The target is a polyketide biosynthesis acyl carrier protein from Streptomyces.

Target sequence: MDETTAFEAVRSSTLEVLPGLDPAAVTLDGSLSDLGANSIDRTEITTLAMERLDITVPVTEFHAVRNIASLVELLRKYG

Starting nanobody, numbered sequentially along the chain: QLQLVETGGGLVKPGGSLRLSCVVSGFSLSFYWMAWVRQAPGKELEWVSSILQILGIIYYEDSVKGRFTISTDNAKNTLYLQMSSLKPEDTAVYYCARGRFRNGELIITHWGQGTQVTVSS

This is the structural model for those sequences.
């Protein structure tokens, strides 16, 4: 899948889990933790994004995720 | 096509043990909040225990701490509740559930059919 499709799934999921955010604050070079997502929030955002993209990602793949860009690239590998 | 199927309920004497199983299909349980919820005859639903396997987080309701153990087998996509030192007040239908965490709250989104546990002399 293309980057825009995967990014929009992450962004929409982030705004649902953290509903007080400005949509423009969610950027590829940003991180979910800097937006105020704790570890539980980040898990919820990730699973919601996978559901929206209709993909399954093995748990072990998430060790490489460091920011929104790397999360998007991981989702693209499985989409 | 998400399914949660509970087994392992039955009749047991006070002080006894049972192990409940919940086989899930259509999703990998390790990514989702999974829970056991029970309903005694004529009473409201009561949350029993929850687990988020990917983060290693486990919670128990106070009255079951030290007696019940929630666990998973990811290879079999199965959730367990090991119950010991069972009491008559543990008598209930036990439901396997999947939830989503929102605003500090676990919201149950999917339910199994339930399995009856009866603790009686």
């Amino acid at each position: 899948m293309d980057e825009t499709t995967a990014f929009e799934a992450v962004r929409s999921s982030t705004l649902e889990v953290l509903p007080g955010l400005d949509p423009a604050a969610v950027t590829l070079d940003g991180s979910l933790s800097d937006l105020g997502a704790n570890s539980i929030d980040r898990t919820e955002i990730t699973t919601l994004a996978m559901e929206r993209l209709d993909i399954t990602v093995p748990v072990t793949e998430f060790h490489a995720v460091r920011n929104i860009a790397s999360l998007v690239e991981l989702l693209r590998k499985y989409g | 096509q998400l399914q949660l199927v509970e087994t392992g309920g039955g009749l047991v004497k006070p002080g006894g043990s049972l192990r409940l199983s919940c086989v899930v299909s259509g999703f990998s349980l390790s990514f989702y909040w999974m829970a056991w919820v029970r309903q005694a005859p004529g009473k409201e639903l009561e949350w029993v225990s929850s687990i988020l396997q990917i983060l290693g987080i486990i919670y128990y309701e106070d009255s079951v701490k030290g007696r019940f153990t929630i666990s998973t087998d990811n290879a079999k996509n199965t959730l367990y509740l090991q119950m010991s030192s069972l009491k008559p007040e543990d008598t209930a239908v036990y439901y396997c559930a999947r939830g989503r965490f929102r605003n500090g709250e676990l919201i149950i989104t999917h339910w199994g059919q339930g399995t009856q546990v009866t603790v009686s002399s």

All structures and effects on binding described here are computed predictions, not measurements.

## Position 101

Substituting F to K at position 101, in the binder's CDR3, gives a predicted loss against the starting template. F101 rests on target I40 and E44 and makes a backbone hydrogen bond to E44. The mutant cannot be placed reliably, but lysine probably lacks the broad nonpolar face that covers I40.

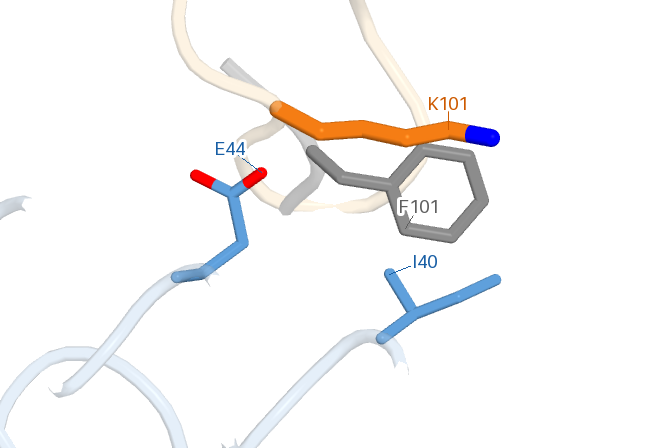
F to K at position 101 beside target I40 and E44, with the old side chain gray, the new one orange and target residues blue. These views use one predicted model apiece and draw its polar contacts as dashes; the description keeps to bonds found in a majority of the models.

## Position 31

With F to I at position 31, in CDR1, the mutant ranks higher and becomes the template. I31 keeps the contacts of F31 with target T47, M50 and V59 while giving up F62. The contacts alone do not explain the gain, though a compact, branched side chain may fit more easily.

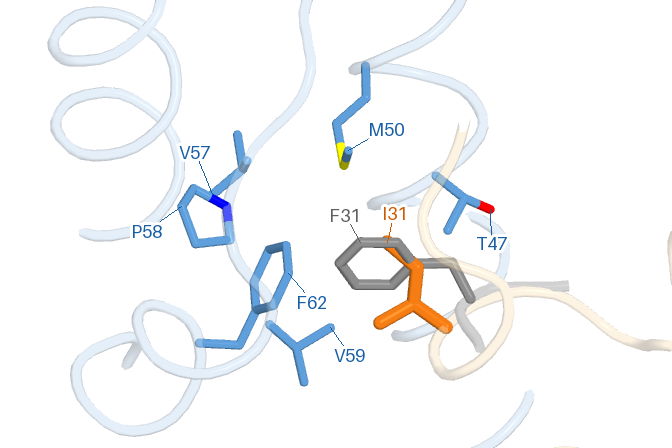
F to I at position 31, with target residues including T47, M50, V59 and F62.

## Position 100

The modelled interaction gets much weaker with R to L at position 100. The binder's arginine forms salt bridges with target E44 and E51, hydrogen bonds to T47 and lies against L48. Leucine can supply none of the polar interactions, a likely reason why no dependable binding arrangement emerges.

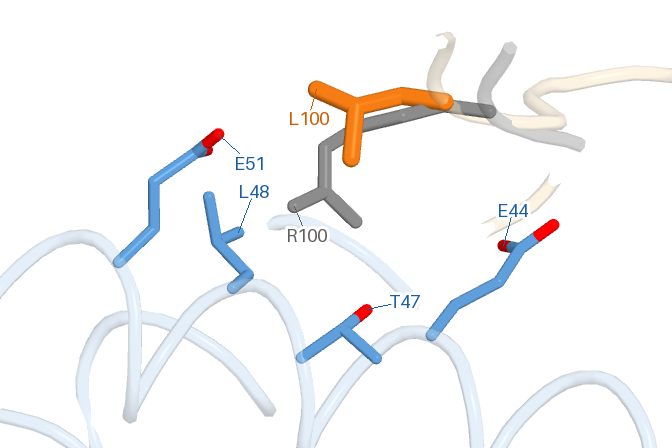
R to L at position 100, with target E44, T47, L48 and E51.

## Positions 99 and 105

Combining G to A at position 99 with E to K at position 105 yields a predicted gain, and both enter the template. Neither CDR3 position contacts the target consistently, before or after. Alanine might stiffen the loop, and lysine might suit the acidic target, but their contributions cannot be separated.

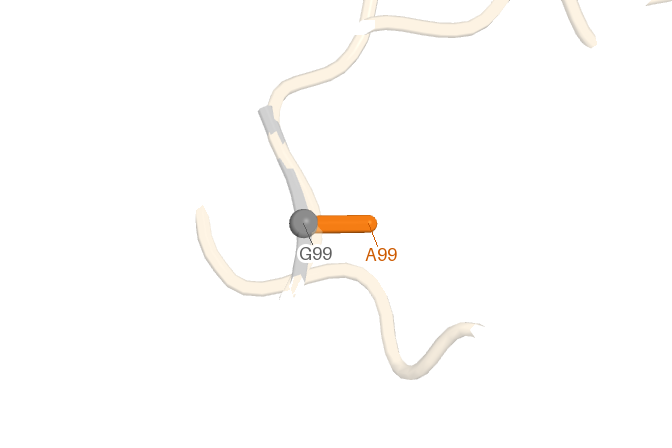
G to A at position 99, with no target residue near enough to draw.

## Position 30

The mutant carrying S to G at position 30 scores far above the template and replaces it. Both residues only graze target V59, but their neighbors change: binder S28 gains a hydrogen bond to the V59 backbone, and I31 leaves target M50 and V59. Glycine may permit a backbone shape that seats CDR1 better.

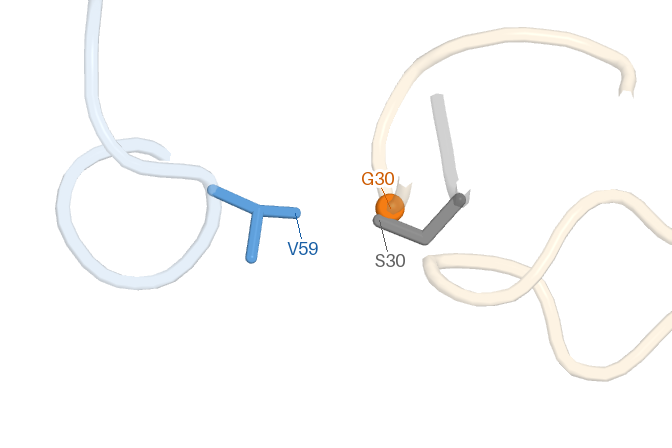
S to G at position 30, beside target V59.

## Positions 98 and 100

A large predicted loss follows R to H at position 98 together with R to Q at position 100. The salt bridge from R98 to target E51 dwindles to a marginal contact. Q100 hydrogen bonds to E51, whereas R100 pairs with target E44 and E51 and also engages T47 and L48. Removing positive charge opposite these glutamates is the likely cause.

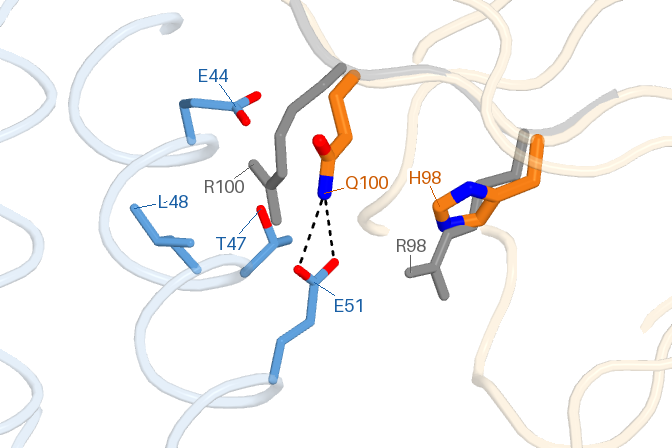
R to H at position 98 and R to Q at position 100, with target E44, T47, L48 and E51.

## Position 55

Changing L to N at position 55, in CDR2, makes the design rank lower. Leucine sits against target S39 and I40, while asparagine hydrogen bonds to the S39 backbone and to T43. These bonds, and new packing of binder R102 against target E16, apparently fail to repay the lost nonpolar contact with I40.

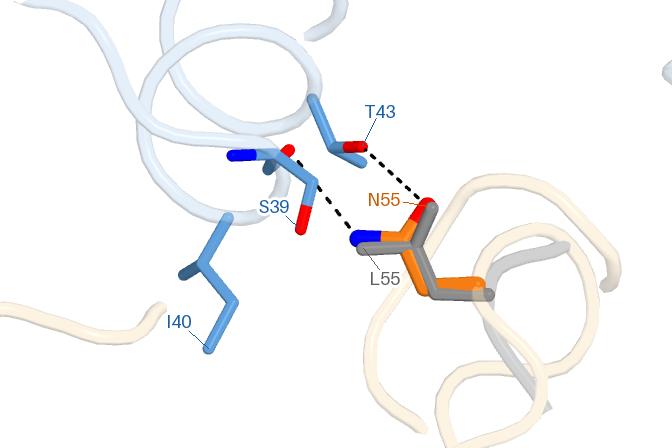
L to N at position 55, with target S39, I40 and T43.

## Positions 52 and 55

With L to F at position 52 and L to M at position 55, the mutant scores far below the template. The two leucines cover target T43, S39 and I40, and their replacements leave the complex without a credible geometry. The bulkier or longer side chains may crowd this helix, although neither is tested alone.

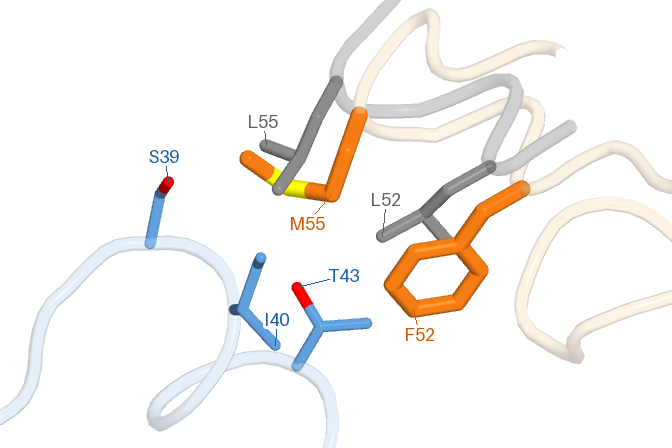
L to F at position 52 and L to M at position 55, with target S39, I40 and T43.

## Position 57

Substituting I to M at position 57 leaves the modelled interaction about the same, and the template keeps isoleucine. Both side chains lean on target I40, suggesting that this nonpolar contact tolerates some variation in shape.

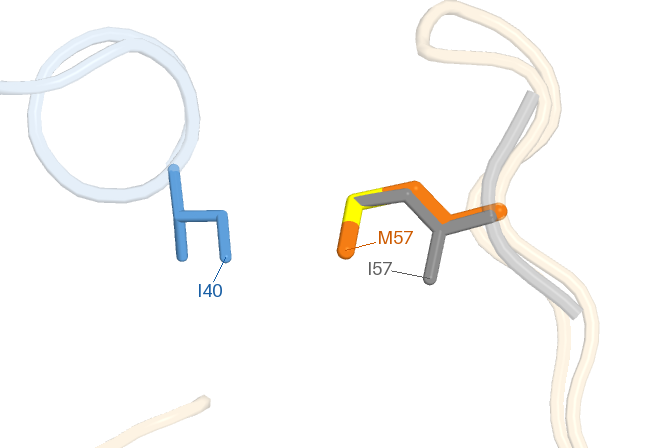
I to M at position 57, beside target I40.

## Position 31

I to L at position 31 brings a predicted loss. In the current template, I31 nestles against target T46, T47 and F62, whereas L31 meets M50, V59 and F62. The hydrogen bond from binder S28 also moves from the backbone of target V59 to that of V57. A different branch point thus seems enough to shift CDR1.

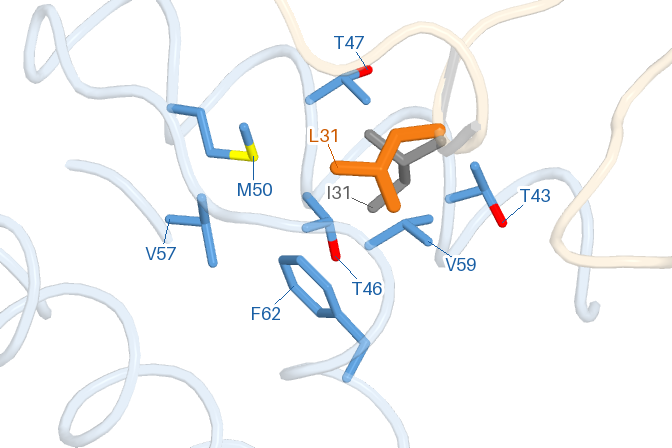
I to L at position 31, with target residues including T46, T47, M50, V59 and F62.

## Positions 27 and 31

The mutant with F to T at position 27 and I to Y at position 31 ranks far lower. F27 only brushes target T56, while I31 fits against T46, T47 and F62. Tyrosine may be awkward there, or F27 may support the loop, but the mutant's placement is too uncertain to tell.

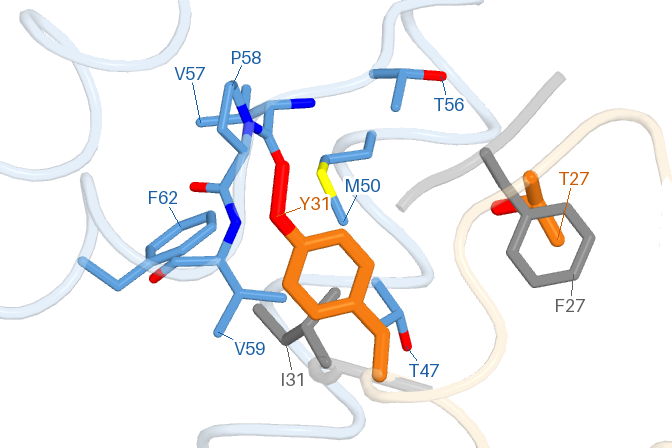
F to T at position 27 and I to Y at position 31, with target residues including T47, T56, V59 and F62.

## Position 31

I to S at position 31 makes the modelled interaction much weaker. Packing against target T46, T47 and F62 gives way to glancing contacts with T43, T47, V59 and F62. Serine appears too small and polar to fill the space between the threonines and the aromatic ring.

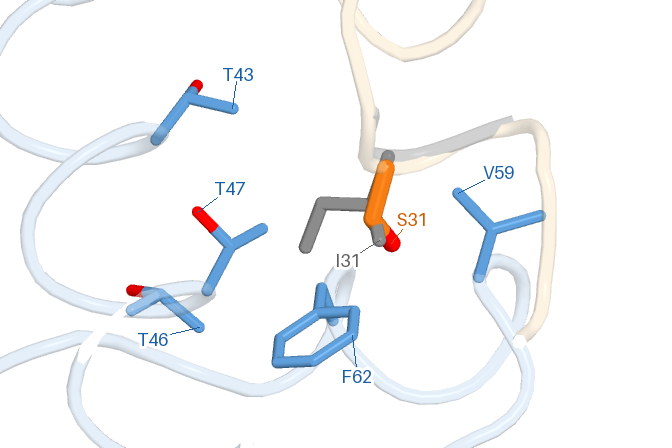
I to S at position 31, with target T43, T46, T47, V59 and F62.

## Positions 28 and 32

Together, S to G at position 28 and Y to S at position 32 produce a large predicted loss. G28 has no hydroxyl for the bond to the target V59 backbone and merely skims T56. S32 scarcely reaches target T47, on which Y32 rests. Either loss could matter, and a renewed contact between binder I31 and target M50 does not compensate.

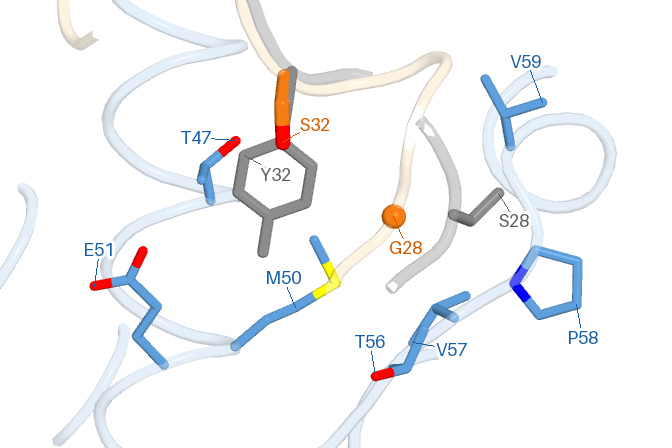
S to G at position 28 and Y to S at position 32, with target residues including T47, T56 and V59.

## Position 27

On its own, F to S at position 27 scores below the template. Both residues have minimal contact with target T56, yet binder S28 switches its backbone partner from target V59 to V57. The effect is probably indirect, with the phenylalanine helping to hold CDR1 in shape.

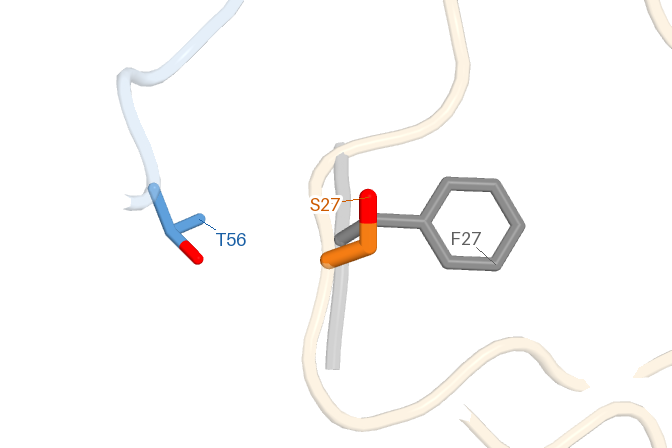
F to S at position 27, beside target T56.

## Position 55

The design ranks much lower with L to Y at position 55. Tyrosine retains leucine's contact with target S39 but loses I40. Asparagine also loses that packing, which supports the inference that this position needs a nonpolar side chain shaped to meet I40.

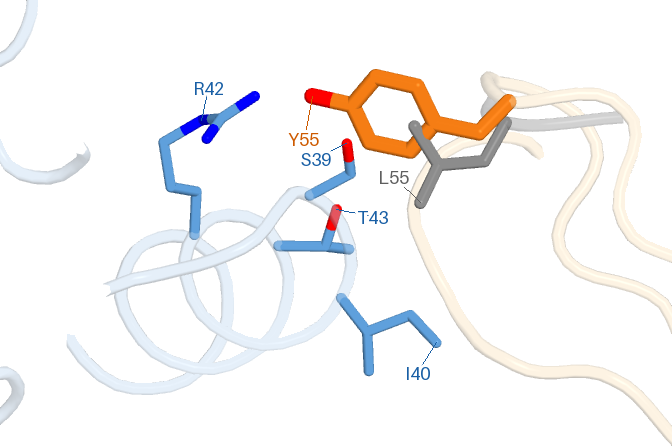
L to Y at position 55, with target S39, I40, R42 and T43.

## Position 52

For L to Q at position 52, the predicted loss is large. Leucine presses against target T43, which glutamine hardly reaches, and binder S28 loses its bond to target V59. New contacts from binder I31 to V59 and from Y32 to target E51 suggest that the nanobody settles differently without this nonpolar support.

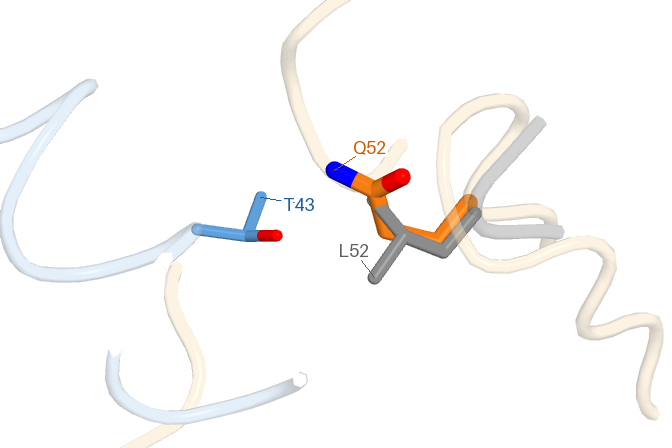
L to Q at position 52, beside target T43.

## Positions 52 and 101

Pairing L to E at position 52 with F to L at position 101 greatly weakens the modelled interaction. In the template, L52 covers target T43 and F101 covers I40 and E44; the mutant has no well-defined docking arrangement. Added negative charge near an acidic helix and removal of the aromatic ring are both plausible causes.

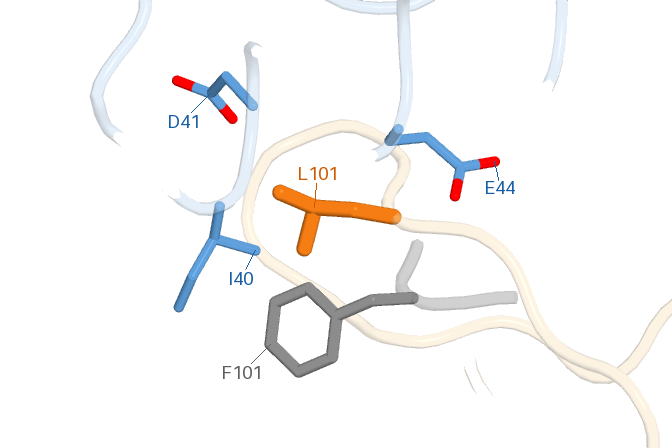
F to L at position 101, with target I40, D41 and E44.

## Position 30

A mutant with G to A at position 30 scores far below the template. Contact with target V59 stays faint at this position, but binder I31 returns to target M50 and V59, and S28 loses its hydrogen bond. This resembles the arrangement with serine at position 30, suggesting that even a methyl group disfavors the loop shape glycine allows.

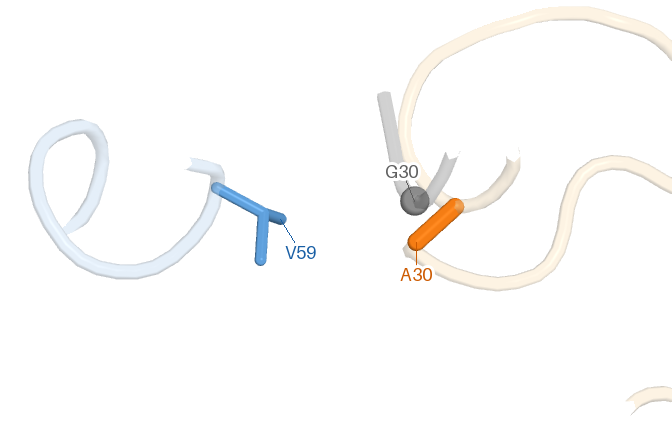
G to A at position 30, beside target V59.

## Positions 27 and 31

F to Q at position 27 combined with I to W at position 31 ranks lower. Q27 lightly touches target I55 as well as T56. W31 keeps isoleucine's partners, adds target M50, V57, P58 and V59, and hydrogen bonds to the V57 backbone. Binder I54 and L55 also gain contacts with target T43 and F62, respectively. The wider interface may be outweighed by the accompanying loss of the bond from binder S28 to V59, or by the removal of F27.

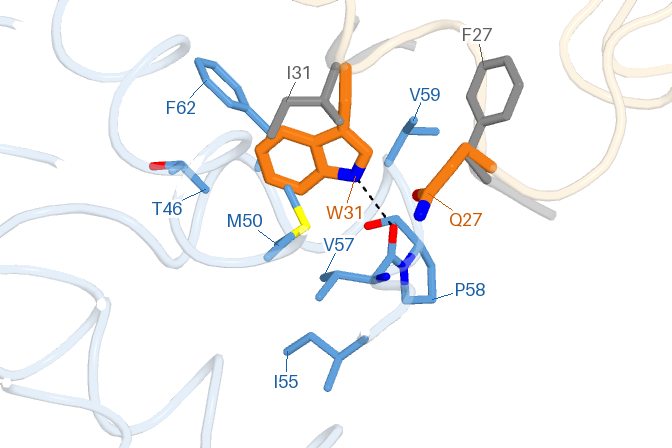
F to Q at position 27 and I to W at position 31, with target residues including T46, M50, I55, V57, V59 and F62.

## The final design

The best design ranks far above the starting nanobody. It carries S to G at position 30, F to I at position 31, G to A at position 99 and E to K at position 105.

Final sequence: QLQLVETGGGLVKPGGSLRLSCVVSGFSLGIYWMAWVRQAPGKELEWVSSILQILGIIYYEDSVKGRFTISTDNAKNTLYLQMSSLKPEDTAVYYCARARFRNGKLIITHWGQGTQVTVSS

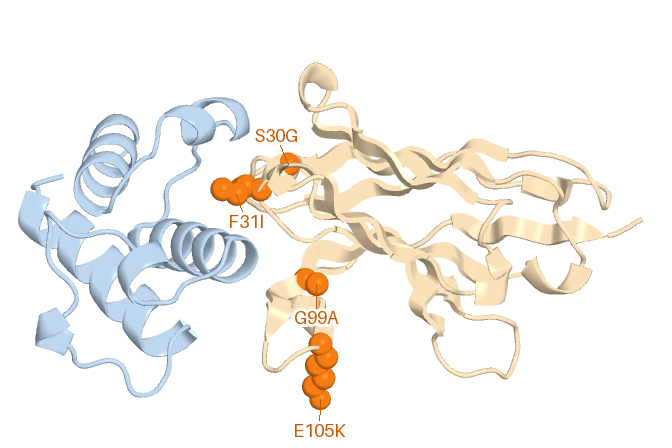
The final complex, with the target pale blue, the binder pale orange and side chains that differ from the start as orange spheres.

## What the target asks of a binder

The predictions favor a positively charged CDR3 facing the target's glutamates. Binder R100 bridges E44 and E51, R98 pairs with E51, and R102, never substituted here, pairs with E16 and E44. Beside them, aromatic F101 covers target I40 and E44. Every mutant that replaces R100 or F101 ranks lower.

In CDR2, the preference is for aliphatic side chains against target S39, I40 and T43: leucine at positions 52 and 55, and isoleucine or methionine at 57. Mutants with polar or aromatic replacements for these leucines all show predicted losses.

In CDR1, the predictions favor glycine at 30 and isoleucine at 31, with F27, S28 and Y32 retained. This combination places I31 against target T46, T47 and F62 and lets S28 bond to the target V59 backbone. Substitutions that disturb this arrangement are best avoided, even when they add contacts elsewhere.